Interviewer: A tryptophan sits in a loop at this site, near an arginine and a short helix. The target is a bacteriocin-protection protein, possibly one domain of it, and the binder is a nanobody.

Target sequence: MEIGKTIWFKSRKDFRKWLQKNNNRKEYLWLGFYKRHIKKTGILYPEAVEEALCFGWIDGILKRIDDQKHVIRFSPRRPKSVWSPHNINRVKKLIKQKKMRKASRQIIPQPILKKLEK

Starting nanobody: QVQLVETGGGLVQAGGSLRLSCAASGRDSDFMYTAWFRQAPGTEREFVALISLDGYTYYADSVKGRFVISRDNDKNMAYLQMNSLKSEDTAIYYCGAANYSYNGDSTKESRYEYWGQGTQVTVSS

How do they meet?

Designer: All structures and binding effects here come from computation, not measurement. Initially, the nanobody's CDR1 loop lies by target K35 and R36, CDR2 reaches the helix at P85, and CDR3 follows the strand from I58 to L62. Numbering is sequential along each chain, with no antibody scheme.

Interviewer: What does N99Q do in CDR3?

Designer: It is predicted to improve binding and becomes the current lead. Binder N99 rests against target L62, whereas Q99 forms a backbone-to-backbone hydrogen bond with it. The pose shifts too: binder D30 gains a salt bridge to target K35, and binder Y33 leaves target H86. Since the new hydrogen bond uses no side-chain atoms, glutamine may help by reseating the loop.

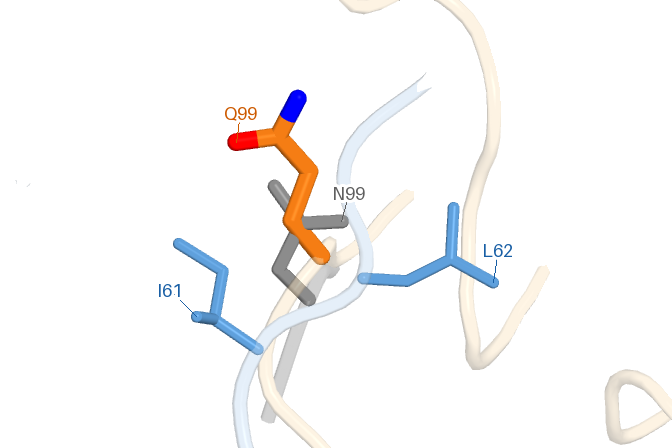
N99Q by target I61 and L62, with the old binder laid onto the new pose, the old side chain gray, the new one orange and target residues blue. Here and below, any dashes link polar atoms that lie close in one sampled model; only those that persist from model to model count as bonds in the text.

Interviewer: And F31Y+D54K, in CDR1 and CDR2?

Designer: That pair is computed to be strongly unfavorable. In the current lead, binder F31 grazes target L62, while binder D54 lies against target Y45 and forms a salt bridge with R90. The variant cannot be placed reliably. Lysine facing arginine could be repulsive, but the two changes are not separated.

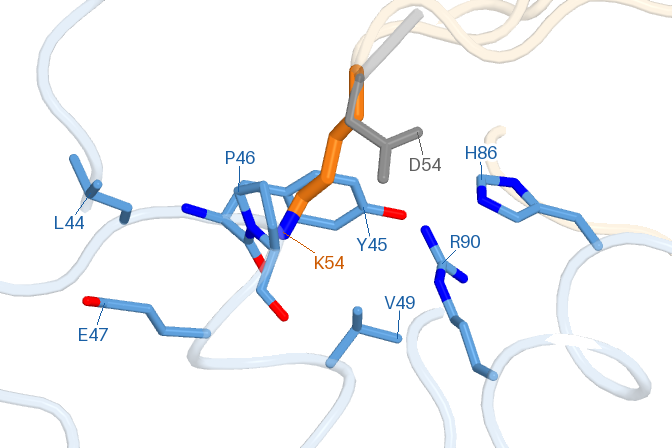
D54K laid onto the earlier pose, near target Y45, H86 and R90.

Interviewer: What about N103D in CDR3?

Designer: Predicted binding is essentially unchanged, so the current lead stays. Binder N103 lies along target V82, W83 and S84, hydrogen-bonding to S84. Aspartate makes a salt bridge to target R77 and hydrogen bonds to S81 and N87. However, binder S101 loses packing against target D59 and G60, so gains and losses may cancel.

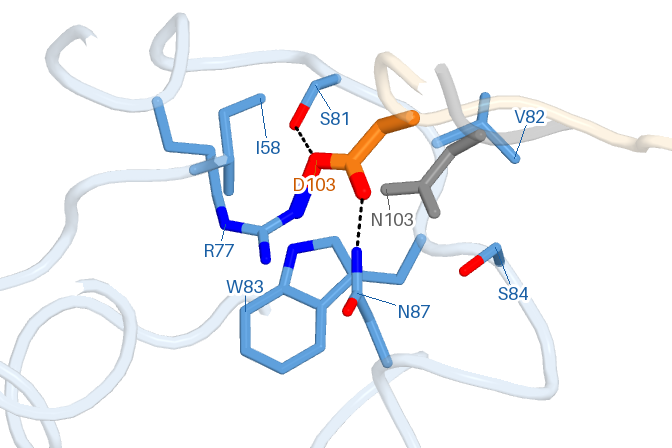
N103D among target R77, S81, W83 and N87.

Interviewer: How does Y58Q fare in CDR2?

Designer: It is computed to be favorable and is carried forward with N99Q. Neither side chain keeps a steady hold on the target, and some contacts disappear elsewhere, so the interface does not explain the gain.

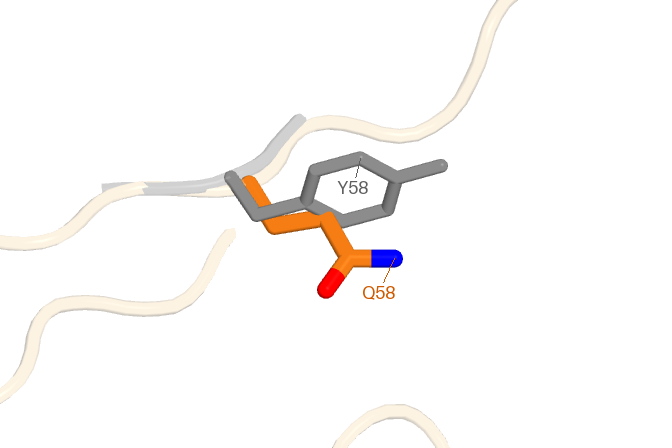
Y58Q, with no target residue near enough to draw.

Interviewer: Suppose the variant is T34M+N103D.

Designer: Binding is predicted to improve, and both changes join the current lead. Binder position 34, in CDR1, has no lasting target contact either way. Binder N103 only skims the site by now, whereas D103 pairs with target R77, packs against W83, and hydrogen-bonds to S81, N87 and the S84 backbone. Binder G104 gains a backbone hydrogen bond to target V82. A carboxylate suits these donors, but N103D alone is neutral in the earlier background, so neither change gets sole credit.

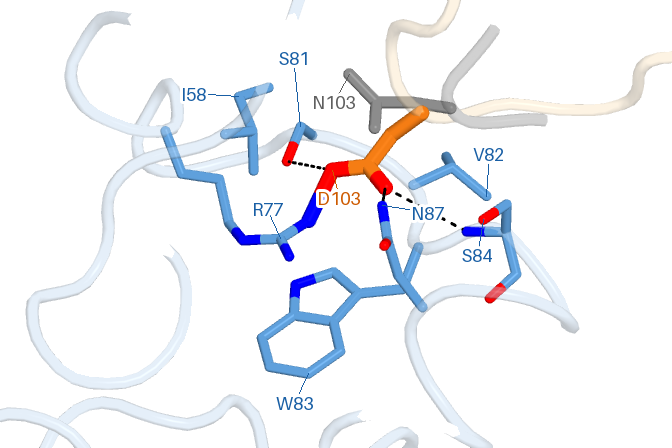
N103D within T34M+N103D, beside target R77, S81, W83, S84 and N87.

Interviewer: What happens with Q99I?

Designer: The change is predicted to impair binding. Isoleucine keeps the backbone bond to target L62 and adds contact with I61, but binder M32 loses target I72. Branching close to the backbone may alter how the neighboring loops fit. Q99 stays.

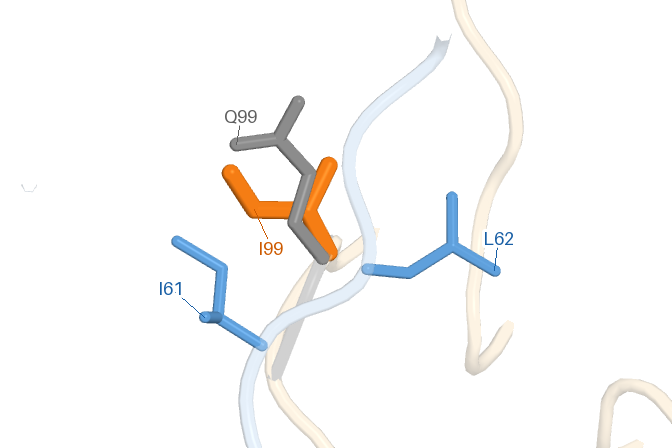
Q99I beside target I61 and L62.

Interviewer: And S101R, further along CDR3?

Designer: It is computed to be highly unfavorable. Binder S101 hydrogen-bonds to target D59 and, backbone to backbone, to G60. Arginine touches both but loses those bonds and makes no salt bridge with D59. A small polar group seems to fit here better than a long charged one.

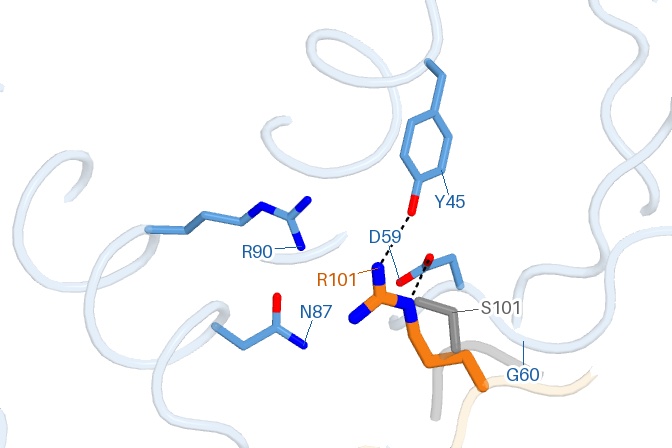
S101R near target Y45, D59, G60 and R90.

Interviewer: What comes of D28E+S101L?

Designer: Together they are predicted to impair binding severely. Binder E28 makes a salt bridge to target R64, which D28 only brushes, but binder L101 gives up serine's hydrogen bonds to the strand. The pose moves, taking binder D30 from target K35 and binder M32 from target L62. Losing serine is a plausible cause, given S101R, though neither change is isolated.

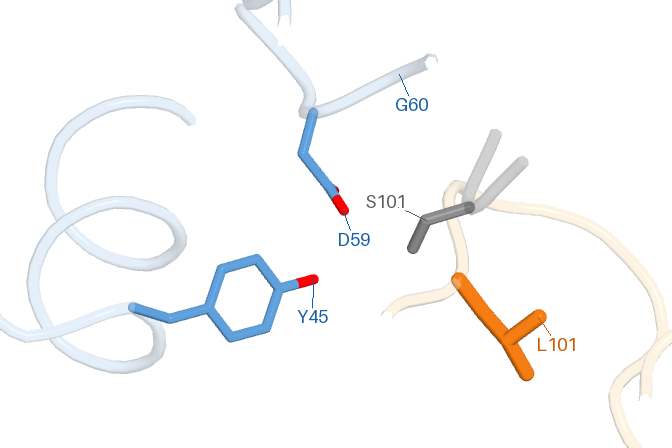
S101L near target Y45, D59 and G60.

Interviewer: How about Y56N in CDR2?

Designer: That is computed to be very unfavorable. Binder Y56 covers target P85 and H86, while asparagine reaches only H86. Aromatic rings stack well against proline, so that lost surface may matter more than a new salt bridge between binder D30 and target R64.

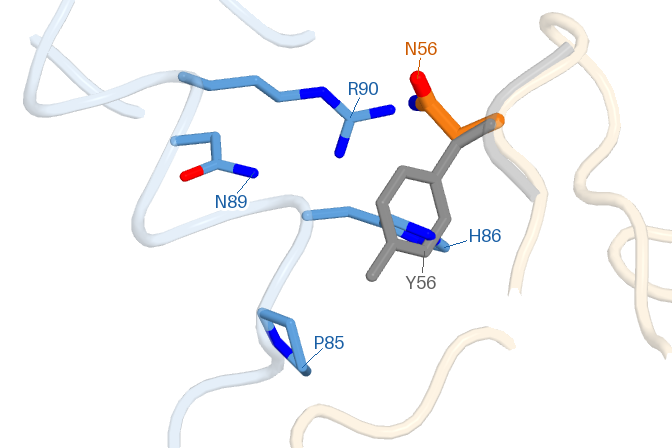
Y56N by target P85, H86, N89 and R90.

Interviewer: What does M32F do in CDR1?

Designer: It is predicted to impair binding. Both side chains nestle against target Y45, L62 and I72, though binder D103 loses its bond to target S81. The local contacts give no clear reason; perhaps flexible methionine fits this hydrophobic patch better than a rigid ring.

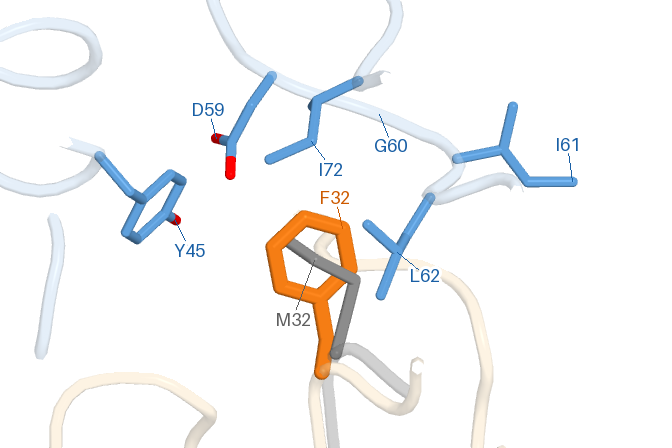
M32F among target Y45, L62 and I72.

Interviewer: And Y56H?

Designer: Histidine is computed to be unfavorable, though less so than asparagine. It retains target H86 but loses tyrosine's contact with P85. Its smaller ring may replace only part of the tyrosine surface.

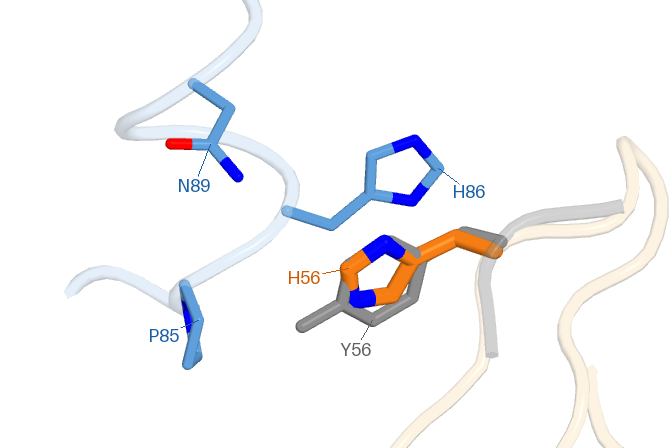
Y56H by target P85, H86 and N89.

Interviewer: Where does M32W come out?

Designer: It is predicted to impair binding greatly. Tryptophan keeps methionine's contacts with target Y45, L62 and I72 and adds a hydrogen bond to the G60 backbone, but binder L53 loses target Y45. Taken with phenylalanine, this suggests that increasing bulk crowds the patch.

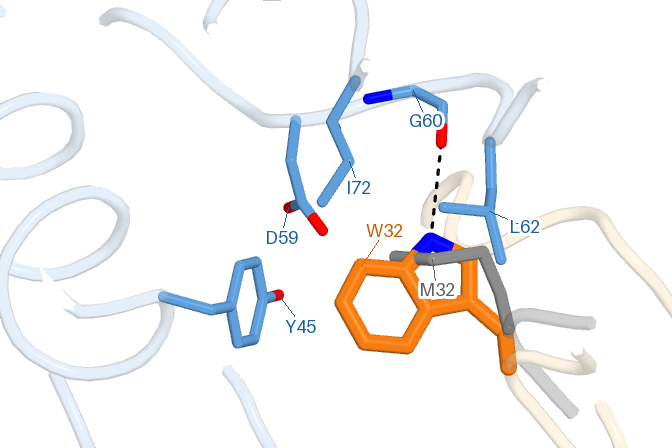
M32W among target Y45, G60, L62 and I72.

Interviewer: What about G104R in CDR3?

Designer: It is computed to be roughly neutral and is not adopted. Glycine's backbone bond to target V82 goes, and arginine scarcely meets S84. New contacts from binder Y102 to target G60 and binder D103 to target S84 may compensate. The bond to target S81 goes here too, so its loss alone need not be costly.

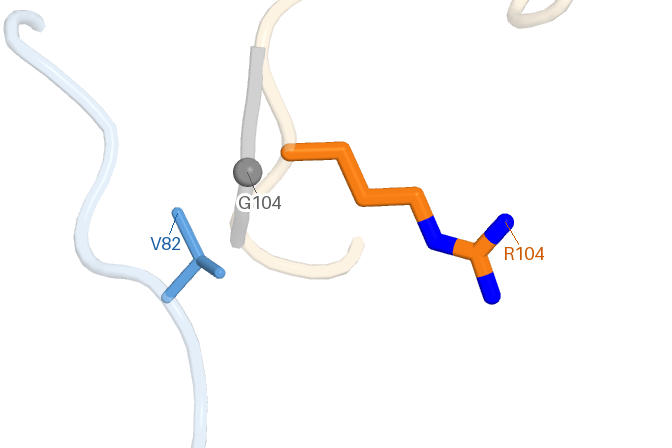
G104R beside target V82.

Interviewer: How does L53V+D103T compare?

Designer: This variant is predicted to impair binding sharply. In CDR2, valine retains leucine's contacts with target Y45 and L62. Threonine makes backbone bonds to target W83 and S84 but lacks aspartate's salt bridge to R77 and bonds to S81 and N87. The lost charge is the more visible explanation, although valine could contribute.

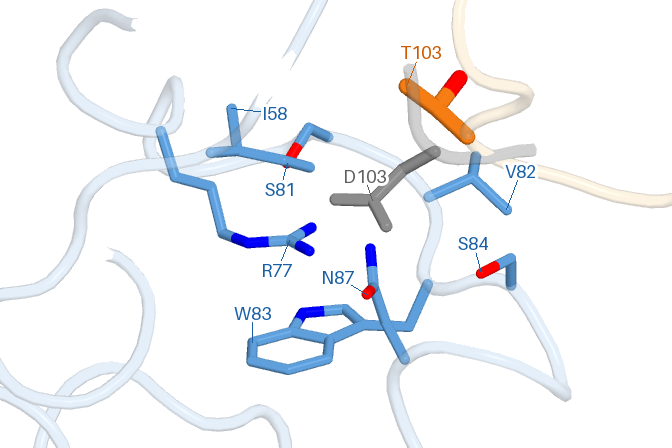
D103T among target R77, S81, W83, S84 and N87.

Interviewer: And Y56S?

Designer: Serine is computed to be strongly unfavorable. Target H86 remains in contact and P85 is lost, as with asparagine and histidine. All these replacements point to the value of a ring large enough to span both residues.

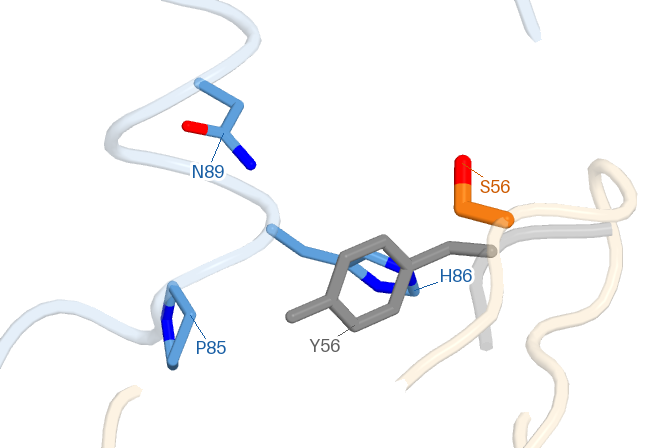
Y56S by target P85, H86 and N89.

Interviewer: What is the effect of S29F in CDR1?

Designer: It is predicted to impair binding by a wide margin. Binder S29 lightly touches target R64, and phenylalanine finds no steady partner. Binder D30 loses packing with target R64, binder L53 leaves target Y45, and binder Q99 loses its bond to target L62. The bulk may reshape CDR1 and disturb its neighbors.

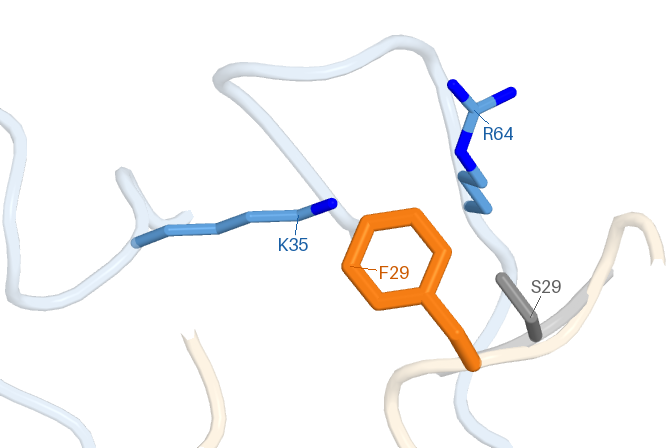
S29F near target K35 and R64.

Interviewer: What does L53A do?

Designer: It is computed to be highly unfavorable. Leucine rests on target Y45 and L62, while alanine holds neither. The pose shifts, and binder M32 also loses target L62. New salt bridges, from binder R27 and D28 to target D67 and K35 respectively, apparently cannot replace that hydrophobic packing.

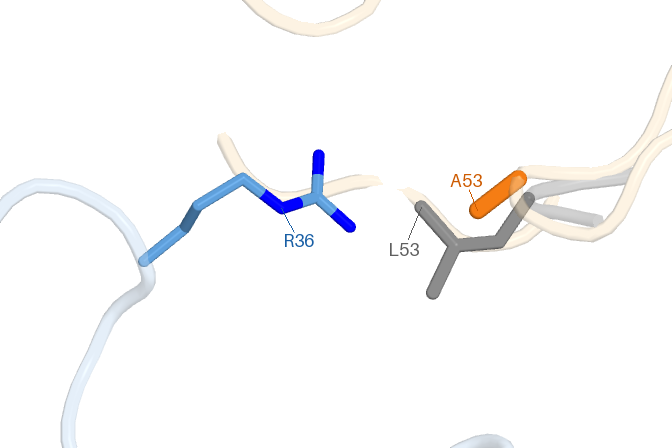
L53A near target R36, with the old binder laid onto the new pose.

Interviewer: And F31Y+Y56N?

Designer: The combination is predicted to impair binding severely. Beforehand, binder F31 grazes target L62 and binder Y56 covers target P85 and H86; afterward, the placement is too uncertain to read. Y56N is already very unfavorable alone. F31Y appears in both variants with unreliable poses, which is suggestive, but it never appears by itself.

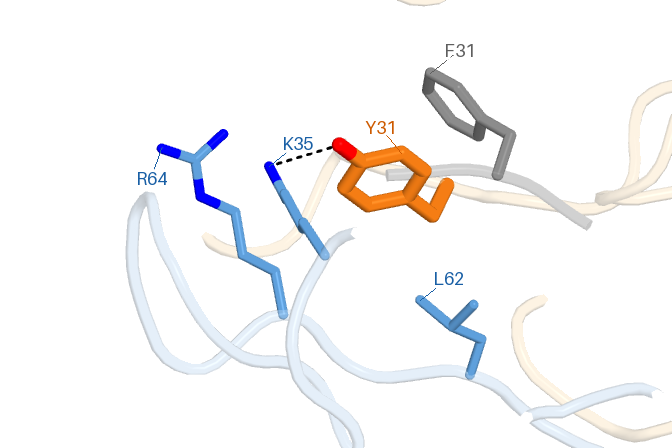
F31Y near target K35, L62 and R64.

Interviewer: Which design is best overall?

Designer: The one carrying T34M+Y58Q+N99Q+N103D. It is predicted to bind far better than the start, with moderate confidence in the modelled interface.

Its sequence: QVQLVETGGGLVQAGGSLRLSCAASGRDSDFMYMAWFRQAPGTEREFVALISLDGYTQYADSVKGRFVISRDNDKNMAYLQMNSLKSEDTAIYYCGAAQYSYDGDSTKESRYEYWGQGTQVTVSS

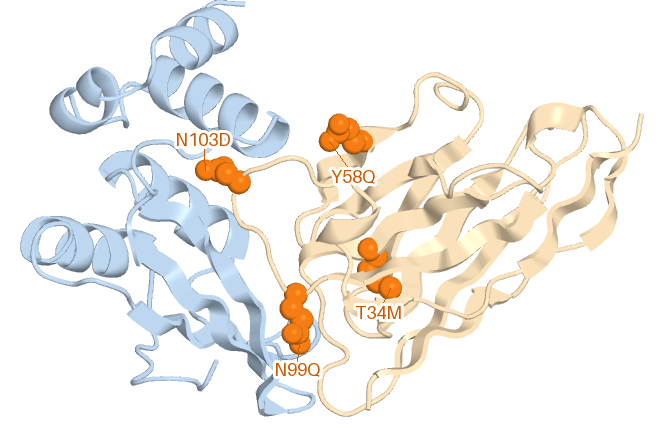
The whole final complex, with the target pale blue, the binder pale orange and side chains that differ from the start as orange spheres.

Interviewer: So what does this target want from a binder?

Designer: The predictions favor a CDR3 that hydrogen-bonds along the target strand, with glutamine at 99 by target L62 and a small serine at 101 by target D59 and G60. They favor aspartate at binder 103, facing target R77 and W83, when accompanied by M34. Binder Q58 also helps, without an evident contact.

The hydrophobic patch around target Y45 and L62 suits flexible methionine at binder 32 and leucine at 53, while target P85 and H86 suit tyrosine at binder 56. The acids D30 and D54 on the binder pair with target K35 and R90, though neither is varied alone.

On the binder, the predictions argue against aromatic bulk at 29 or 32, isoleucine at 99, large side chains at 101, and trimming 53 or 56. An added salt bridge or hydrogen bond does not appear to repay the loss of a close fit.